The target is a Nocardioides protein containing an RlpA-like double-psi beta-barrel domain, and the sequence used here may cover only one domain of it.

Target sequence: MLLTALALAFSGLTAASAPATSDTPRTVLFNMYAHGYAKPRTIYLSANAGPYLKKLAWDDWGSATTVAEGVYVSDCASCSPPKRRTATVTLSKPVVCTHGEGKGLRTYRKAVVTLSGPDRGSTGTTFRIPAGCP

The site combines strands and loops, and the binder facing it is an antibody Fv.

Starting design: VH: QVQLVQSGAEVKKPGASVKVSCKASGYTFTNYDINWVRQAPGQGLEWMGNILPLLAHINYNEKFKNRVTMTRDTSTSTVYMELSSLRSEDTAVYYCARLSPKGLDYWGQGTLVTVSS VL: DIVMTQSPDSLAVSLGERATINCKSSQSLLNSDVGKNRLTWYQQKPGQPPKLLIYWASKRESGVPDRFSGSGSGTDFTLTISSLQAEDVAVYYCQNFVSIVITFGGGTKVEIK

Folding the sequences together gives this model.
């Protein structure tokens, strides 16, 4: 009865082939216009005053906590010259949006920015920026 | 329930200074620019400048650059606009307004500043 | 700085009739990155601060009656009140914020004829 040994292979092969998959919603960060972007390279900090984050390089996008390194630019007409600081952005508290323009997309409820000090040796700054479902 | 509440009306003599306050509530204070806009009697709207309370990023209209100072106090969620060397043509209602992606979506009630001898 | 030119300076319209206000900008207000015109219309009634009415050239703010509509793109914009009501007597301003410097149109005073 060598043919009955094939029944055991069915069980093992079926269990081993259960795929992970694409049922995880796409992960984005919403900008102030409620447009969602994966791995945004730029985050604007105001509607027109000029400060922004650029050159953001995200590590492990879509994880429960994800981090980017980039550059803060204090673009303002009254400050001279514009100041640049190293920026770290940390996203956490993932959520799937159930309503509104973000429905069906995954995002983060918390976004924290840490900036280097304005001068060499100066104290850095940490603050929250808007996050969550639109 | 976003609200901007300004300090009361002021009467000043030419050459004096005035400092108007604008207390914000109902939103994350550091994340939105506050703009100062004035309106002389019977006239249009004139932008004076803005401040993003996050790290006090400031832009002044060149017309006012040498006479205006904008500051903020994050502990009280308040912005201030000080205008020095007052002239009679500075008589106006001074508004603070929050900037969002839609534009100036919430305005303070206005502060009348009267400059007369 | 972007110059905003409104016309007419004043407008007298009979109750229930159409009021049309034009606004021209010296530069395009279309932000091509987000596909939005950075043009906002405000209504200001006597003794009150301005109230945001229309944003992105054509979107009504919450609570604004359907008789108000905005149109146009780039440099030419129009605010229309399809059937003027008594409570619509106000000064209307267009405003750009495509750049750091905010500029307003000169205003259009709307009155009952």
């Amino acid at each position: 009865m060598l043919l009955t040994a094939l029944a055991l292979a069915f069980s093992g092969l079926t269990a081993a082939s259960a795929p992970a998959t694409s049922d995880t919603p796409r992960t984005v960060l919403f900008n102030m216009y409620a447009h969602g972007y994966a791995k945004p390279r730029t985050i604007y900090l105001s509607a027109n005053a000029g400060p922004y984050l650029k050159k953001l390089a995200w590590d492990d996008w879509g994880s429960a906590t994800t981090v980017a390194e980039g550059v803060y630019v204090s673009d303002c007409a009254s400050c001279s010259p514009p100041k640049r600081r190293t920026a770290t952005v940390t996203l956490s508290k993932p959520v799937v949006c159930t309503h509104g323009e973000g429905k069906g997309l995954r995002t983060y409820r918390k976004a924290v920015v840490t900036l280097s000090g304005p001068d060499r040796g100066s104290t850095g700054t940490t603050f929250r920026i808007p996050a969550g479902c639109p | 329930q976003v609200q901007l509440v300004q300090s009361g009306a002021e009467v000043k003599k030419p050459g004096a200074s005035v400092k108007v306050s604008c207390k914000a509530s109902g939103y994350t204070f550091t994340n939105y620019d506050i703009n100062w806009v004035r309106q002389a009697p019977g006239q249009g709207l004139e932008w004076m400048g803005n401040i993003l309370p996050l790290l006090a990023h400031i832009n002044y209209n060149e017309k006012f650059k040498n006479r205006v100072t904008m500051t903020r106090d994050t502990s009280t969620s308040t912005v201030y606009m000080e205008l020095s060397s007052l002239r009679s043509e500075d008589t106006a209602v001074y508004y603070c307004a929050r900037l969002s992606p839609k534009g100036l979506d919430y305005w303070g009630q206005g502060t009348l500043v009267t400059v007369s001898s | 700085d972007i110059v905003m030119t409104q016309s007419p300076d004043s407008l007298a319209v009979s109750l229930g009739e159409r009021a049309t206000i034009n606004c021209k900008s010296s530069q395009s207000l279309l932000n091509s990155d987000v596909g939005k015109n950075r043009l906002t219309w405000y209504q200001q009634k006597p003794g009150q601060p301005p109230k945001l009415l229309i944003y992105w050239a054509s979107k009504r703010e919450s609570g604004v009656p359907d008789r108000f509509s905005g149109s146009g793109s780039g440099t030419d914009f129009t605010l229309t009140i399809s059937s003027l009501q008594a409570e619509d007597v106000a000064v209307y301003y267009c405003q750009n914020f495509v750049s750091i410097v905010i500029t307003f149109g000169g205003g259009t005073k709307v009155e009952i004829k």

The antibody initially meets target loops around Tyr33, Asn48 and Ala77, and strand residues including Tyr72 and Phe127. Heavy- and light-chain residues carry the prefixes H: and L:, numbered sequentially along each chain; unprefixed residues belong to the target. All structures and outcomes are computed predictions, not measurements.

## Step 1: CDR-H2 and CDR-L1

Consider H:Leu54Tyr/H:Leu55Tyr/H:His57Tyr/L:Arg38Asp. Originally, H:Leu54 contacts Phe127, H:Leu55 contacts Tyr72 and Thr125, H:His57 contacts Pro51 and Ser74, and L:Arg38 hydrogen-bonds to Tyr33 and the Ala47 backbone. The swaps are predicted to hurt binding, so the starting sequence remains the working design. H:Tyr55 hydrogen-bonds to Tyr72, and H:Tyr57 to the Asp75 and Cys76 backbone, but L:Asp38 has no stable contact. Leaving Tyr33 less covered may outweigh the new bonds.

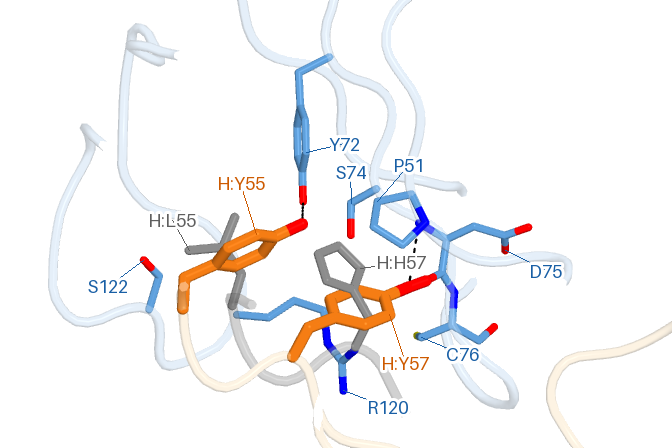
H:His57Tyr and H:Leu55Tyr near Pro51, Tyr72 and Cys76, with old side chains gray, new ones orange and target residues blue. Here and below, any dashes link polar atoms that lie close in one sampled model; some don't hold up in repeat predictions, and the text doesn't count them.

## Step 2: Light position 97

L:Phe97His replaces a CDR-L3 ring that only grazes Asn48. For this variant, predicted binding strength holds, and the swap is not kept. Histidine merely brushes Ala47 and Asn48, so the ring's polarity probably matters little.

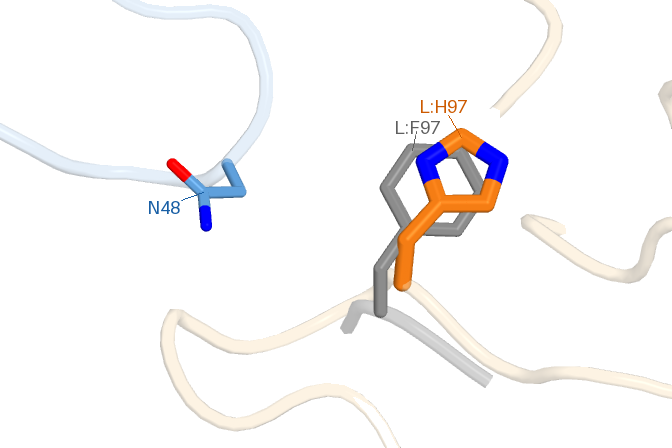
L:Phe97His beside Asn48.

## Step 3: Light position 100

L:Ile100Thr alters a residue that rests on Ala49 and Ala77 and hydrogen-bonds to Asn48 through its backbone. The variant is predicted to bind about as strongly as the working design, which stands. Threonine loses Ala77 but retains Ala49 and the backbone bond, perhaps because it shares isoleucine's beta-branched shape.

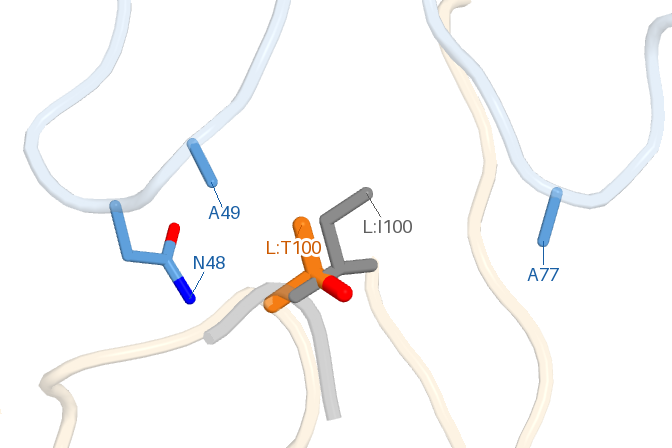
L:Ile100Thr with Asn48, Ala49 and Ala77.

## Step 4: Beside two aromatic rings

H:Leu54Asp/L:Lys36Tyr changes residues lying against Phe127 and Tyr33, respectively. The computed verdict is a loss, and both are dropped. Each new residue touches the same partner, but a carboxylate is a poor match for Phe127's nonpolar ring. This may explain the result, although neither swap is tested alone.

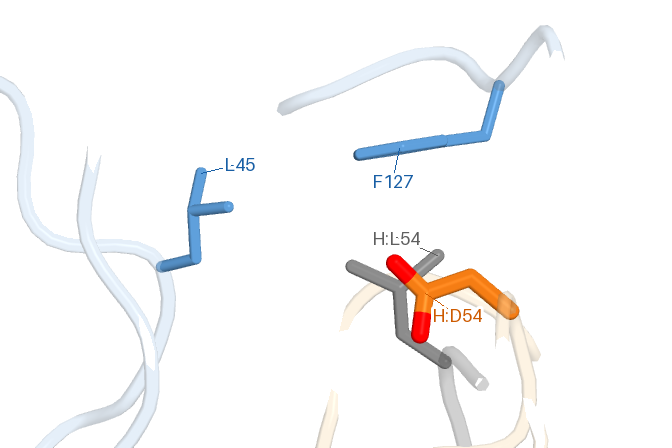
H:Leu54Asp near Leu45 and Phe127.

## Step 5: CDR-H3 and CDR-L1

In H:Ser100Leu/L:Asp33Phe, the old residues only skim Ala47 and Tyr37, respectively. This binder is expected to bind about as well as the working design and is set aside. The larger hydrophobic side chains remain just as peripheral, and so probably bury little surface.

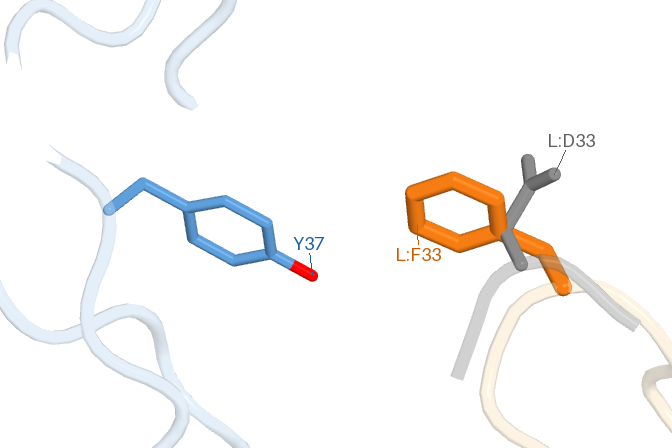
L:Asp33Phe beside Tyr37.

## Step 6: CDR-H2 and CDR-L3

Next comes H:Leu55Met/L:Ile100Asn, replacing the leucine on Tyr72 and Thr125 and the isoleucine at Asn48, Ala49 and Ala77. Predicted binding is essentially unchanged, and neither swap is retained. Methionine moves to Pro81 and Leu115, while asparagine keeps only Ala49. The new packing may offset what is lost.

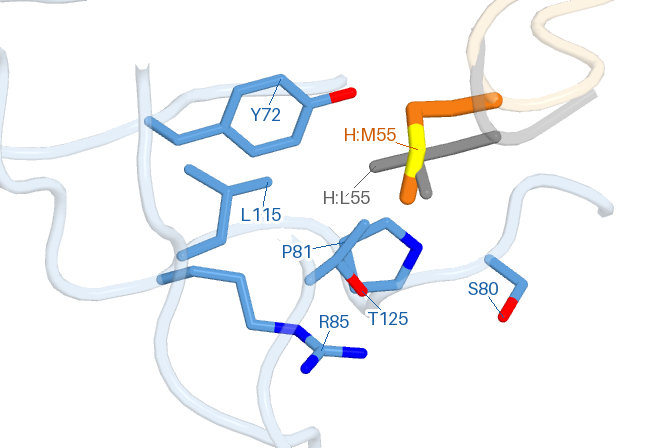
H:Leu55Met among Tyr72, Pro81, Leu115 and Thr125.

## Step 7: CDR-H2 and CDR-H3

H:Asn59Thr/H:Pro101Asp removes an asparagine that contacts Cys76 and hydrogen-bonds to the Ala77 backbone, and a proline resting on Met32. Predicted binding strength falls sharply, and the pair is discarded. The variant cannot be placed reliably on the target, so its contacts are unknown. A lost hydrogen bond or a charge beside Met32 could be responsible.

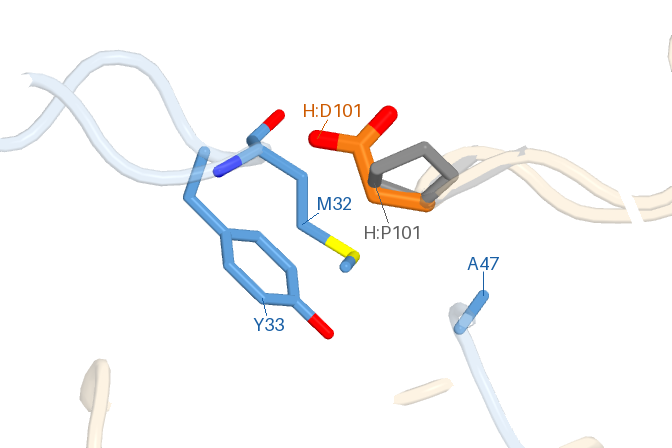
H:Pro101Asp laid onto the earlier design's pose, near Met32, Tyr33 and Ala47.

## Step 8: Heavy positions 30 and 32

H:Thr30Ile/H:Tyr32His changes two CDR-H1 residues without lasting target contacts. The variant is predicted to bind more strongly and becomes the working design. H:Ile30 now reaches Phe127, while H:His32 stays out of contact. Added hydrophobic packing is a plausible cause, but an indirect contribution from histidine cannot be excluded.

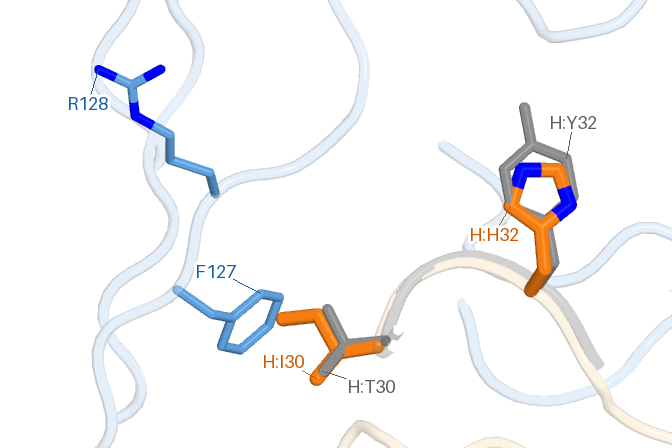
H:Thr30Ile and H:Tyr32His near Phe127 and Arg128.

## Step 9: Heavy position 101

H:Pro101Leu replaces the proline, which now sits against both Met32 and Tyr33. The prediction is a loss, so proline stays. Leucine keeps both partners and adds Ala47, so the contacts do not explain the decline. Proline's ring may hold CDR-H3 in a suitable shape.

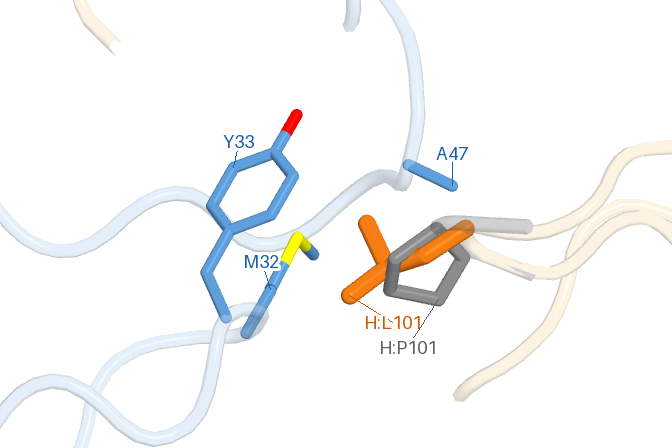
H:Pro101Leu with Met32, Tyr33 and Ala47.

## Step 10: Three loops together

The swaps are H:Asn31Tyr/L:Arg38Leu/L:Phe97His/L:Ile100Thr. Beforehand, H:Asn31 touches Pro130, L:Arg38 hydrogen-bonds to Tyr33 and the Ala47 backbone, L:Phe97 grazes Ala47 and Asn48, and L:Ile100 engages Asn48 and Ala49. This binder is expected to bind more strongly than the working design, and all four swaps are carried forward. H:Tyr31 spreads across Arg128, Ile129 and Pro130, and L:Leu38 lies against Tyr33. The two CDR-L3 swaps, each neutral earlier, change little locally. Broader packing by tyrosine or leucine is therefore the likelier cause, though neither is isolated.

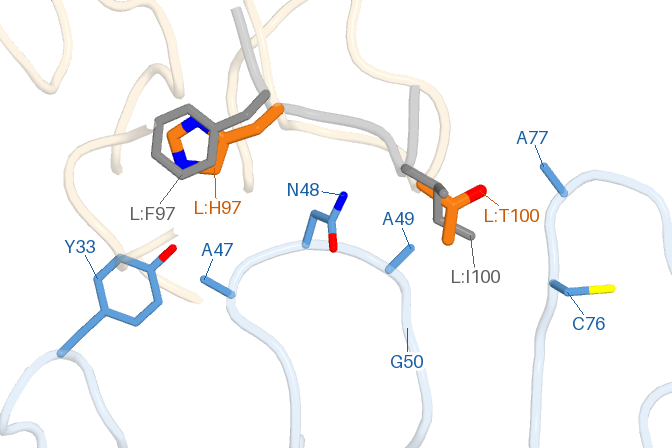
L:Ile100Thr and L:Phe97His near Tyr33, Asn48, Ala49 and Ala77.

## Step 11: Heavy position 34

Consider H:Ile34Met, at a CDR-H1 position with no persistent target contact. It is predicted to help binding and joins the working design. Methionine also stays clear of the target, yet L:Thr100 gains Cys76 and L:Val101 gains Ala77. The effect is presumably indirect, perhaps through repacking within the heavy domain.

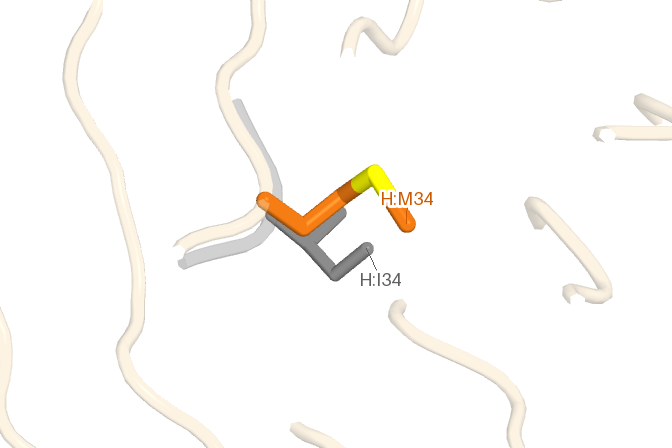
H:Ile34Met, with no target residue close enough to be drawn.

## Step 12: Four loops together

H:Tyr31Phe/H:Leu99Phe/L:Asp33His/L:Ser99Asn affects several contacts. H:Tyr31 covers Ile129 and Pro130, H:Leu99 meets Ala47 and Asn48, L:Asp33 hydrogen-bonds to Tyr37 and Tyr44, and the L:Ser99 backbone bonds to Asn48. Predicted binding strength shrinks greatly, and the set is rejected. Both phenylalanines preserve their predecessors' packing, but L:His33 loses the Tyr44 bond, and L:Asn99 and L:Thr100 each lose a bond to Asn48. Disruption of these polar contacts may account for the drop.

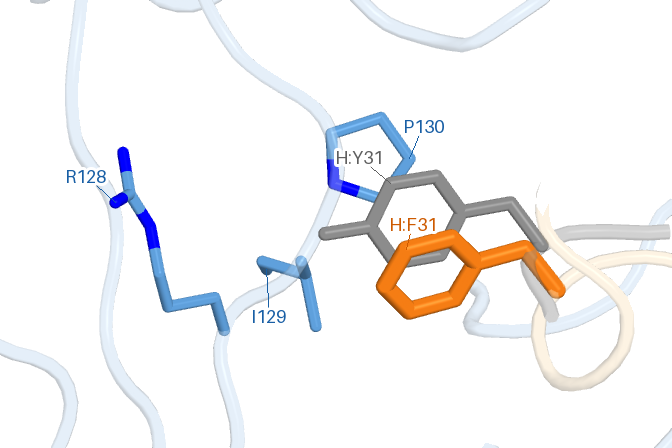
H:Tyr31Phe against Arg128, Ile129 and Pro130.

## Step 13: CDR-H1 and both third loops

In H:Tyr31Asn/H:Leu104Phe/L:His97Tyr/L:Thr100Arg, the outgoing tyrosine covers Ile129 and Pro130, leucine has no stable contact, and histidine brushes Ala47 and Asn48. Threonine hydrogen-bonds to Asn48 and Ala77 and touches Ala49 and Cys76. The variant is predicted to bind less strongly than the working design, which is retained. H:Asn31 keeps only Pro130, and L:Arg100 leaves Asn48, Ala49 and Cys76 while bonding to the Asp75 backbone. Either loss could matter, and the other two positions remain peripheral.

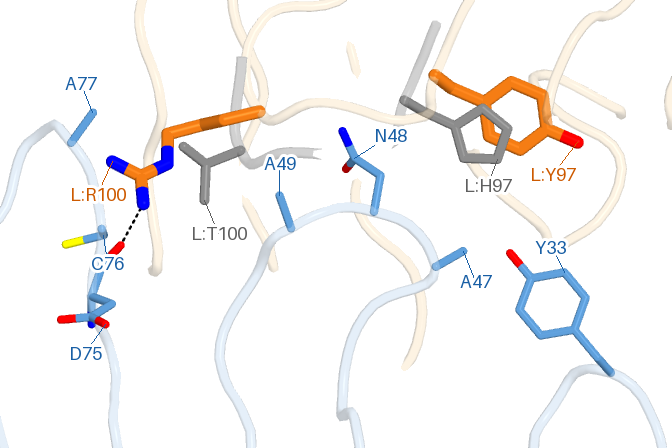
L:Thr100Arg and L:His97Tyr near Asn48, Asp75 and Ala77.

## Step 14: Around Tyr33 and Phe127

H:Leu54Phe/L:Lys36Arg/L:Leu38Ile/L:Val101Ile replaces one residue on Phe127, two on Tyr33 and one on Ala77. The computed verdict is a large loss, and none is kept. H:Phe54 adds Leu45, but L:Arg36 leaves Tyr33, while L:Ile38 and L:Ile101 only graze their partners. Although the light-chain swaps are chemically conservative, their altered shapes probably spoil a close fit.

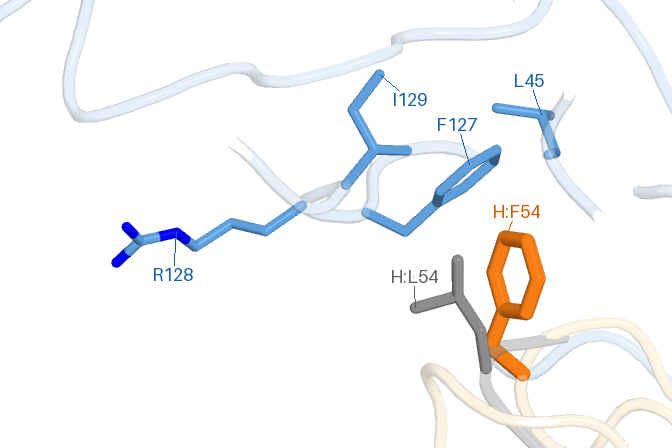
H:Leu54Phe near Leu45 and Phe127.

## Step 15: Heavy position 101 again

H:Pro101Arg exchanges the proline lying on Met32 and Tyr33. This binder is expected to bind far more weakly than the working design and is discarded. Arginine keeps both partners, but L:Lys36 loses Tyr33, H:His57 its bond to Ser74, and L:Thr100 its contact with Cys76. Losing proline's constraint may again matter, here compounded by a long, charged side chain in a largely nonpolar setting.

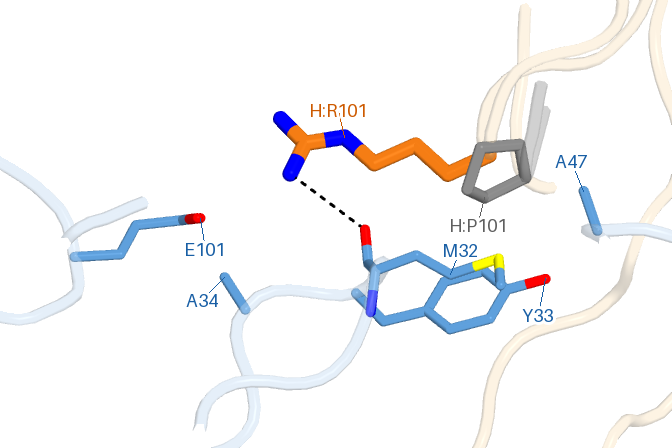
H:Pro101Arg near Met32, Tyr33 and Ala47.

## Step 16: Light position 34

Next is L:Val34Pro, at a CDR-L1 residue resting on Tyr33. It is predicted to hurt binding, so valine stays. Proline maintains the contact and L:Asp33 gains a bond to Tyr37, but L:Lys36 slips off Tyr33. The restricted backbone may reshape the loop around that ring.

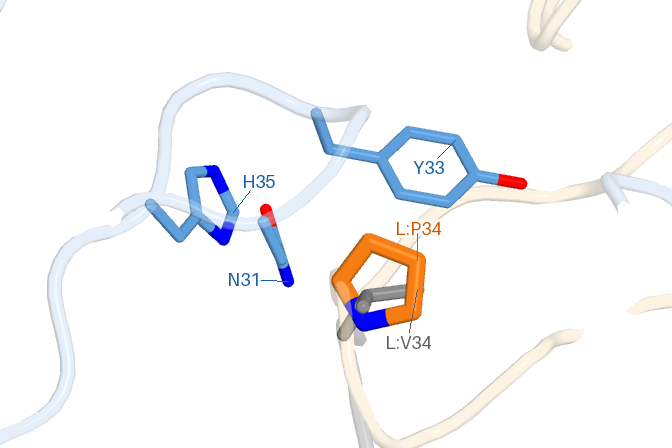
L:Val34Pro near Asn31, Tyr33 and His35.

## The resulting design

The best design is that of step 11, carrying H:Thr30Ile/H:Asn31Tyr/H:Tyr32His/H:Ile34Met and L:Arg38Leu/L:Phe97His/L:Ile100Thr. It has a confidently modelled interface and is predicted to bind far better than the start.

Final design: VH: QVQLVQSGAEVKKPGASVKVSCKASGYTFIYHDMNWVRQAPGQGLEWMGNILPLLAHINYNEKFKNRVTMTRDTSTSTVYMELSSLRSEDTAVYYCARLSPKGLDYWGQGTLVTVSS VL: DIVMTQSPDSLAVSLGERATINCKSSQSLLNSDVGKNLLTWYQQKPGQPPKLLIYWASKRESGVPDRFSGSGSGTDFTLTISSLQAEDVAVYYCQNHVSTVITFGGGTKVEIK

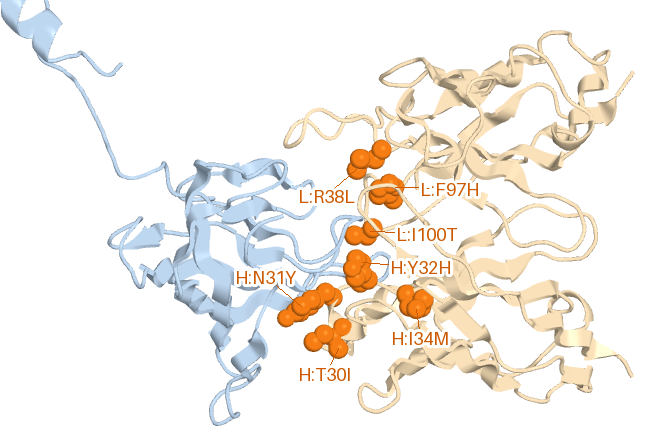
The whole final complex, with the target pale blue, the binder pale orange and side chains that differ from the start as orange spheres.

The predictions favor close packing around the target's exposed rings. Tyr33 is enclosed by L:Val34, L:Lys36, L:Leu38, L:Trp56 and H:Pro101, the last also touching Met32. Leucines at H:54 and H:55 suit Phe127, and an aromatic side chain at H:31 spans Ile129 and Pro130. Away from the interface, methionine is preferred to isoleucine at H:34.

Polar contacts complete the modelled fit. L:Ser99 and L:Thr100 present their backbones to Asn48, with the compact threonine also reaching Cys76 and Ala77. H:Asp33 bonds to Ser46, L:Asp33 to Tyr44, H:His57 to Ser74 and H:Asn59 to the Ala77 backbone.

The clearest changes to avoid are replacing H:Pro101 and introducing proline at L:34. With less certainty, since these swaps come in groups, the predictions also disfavor aspartate at H:54 or L:38, arginine at L:100, and substitutions that loosen the packing on Tyr33.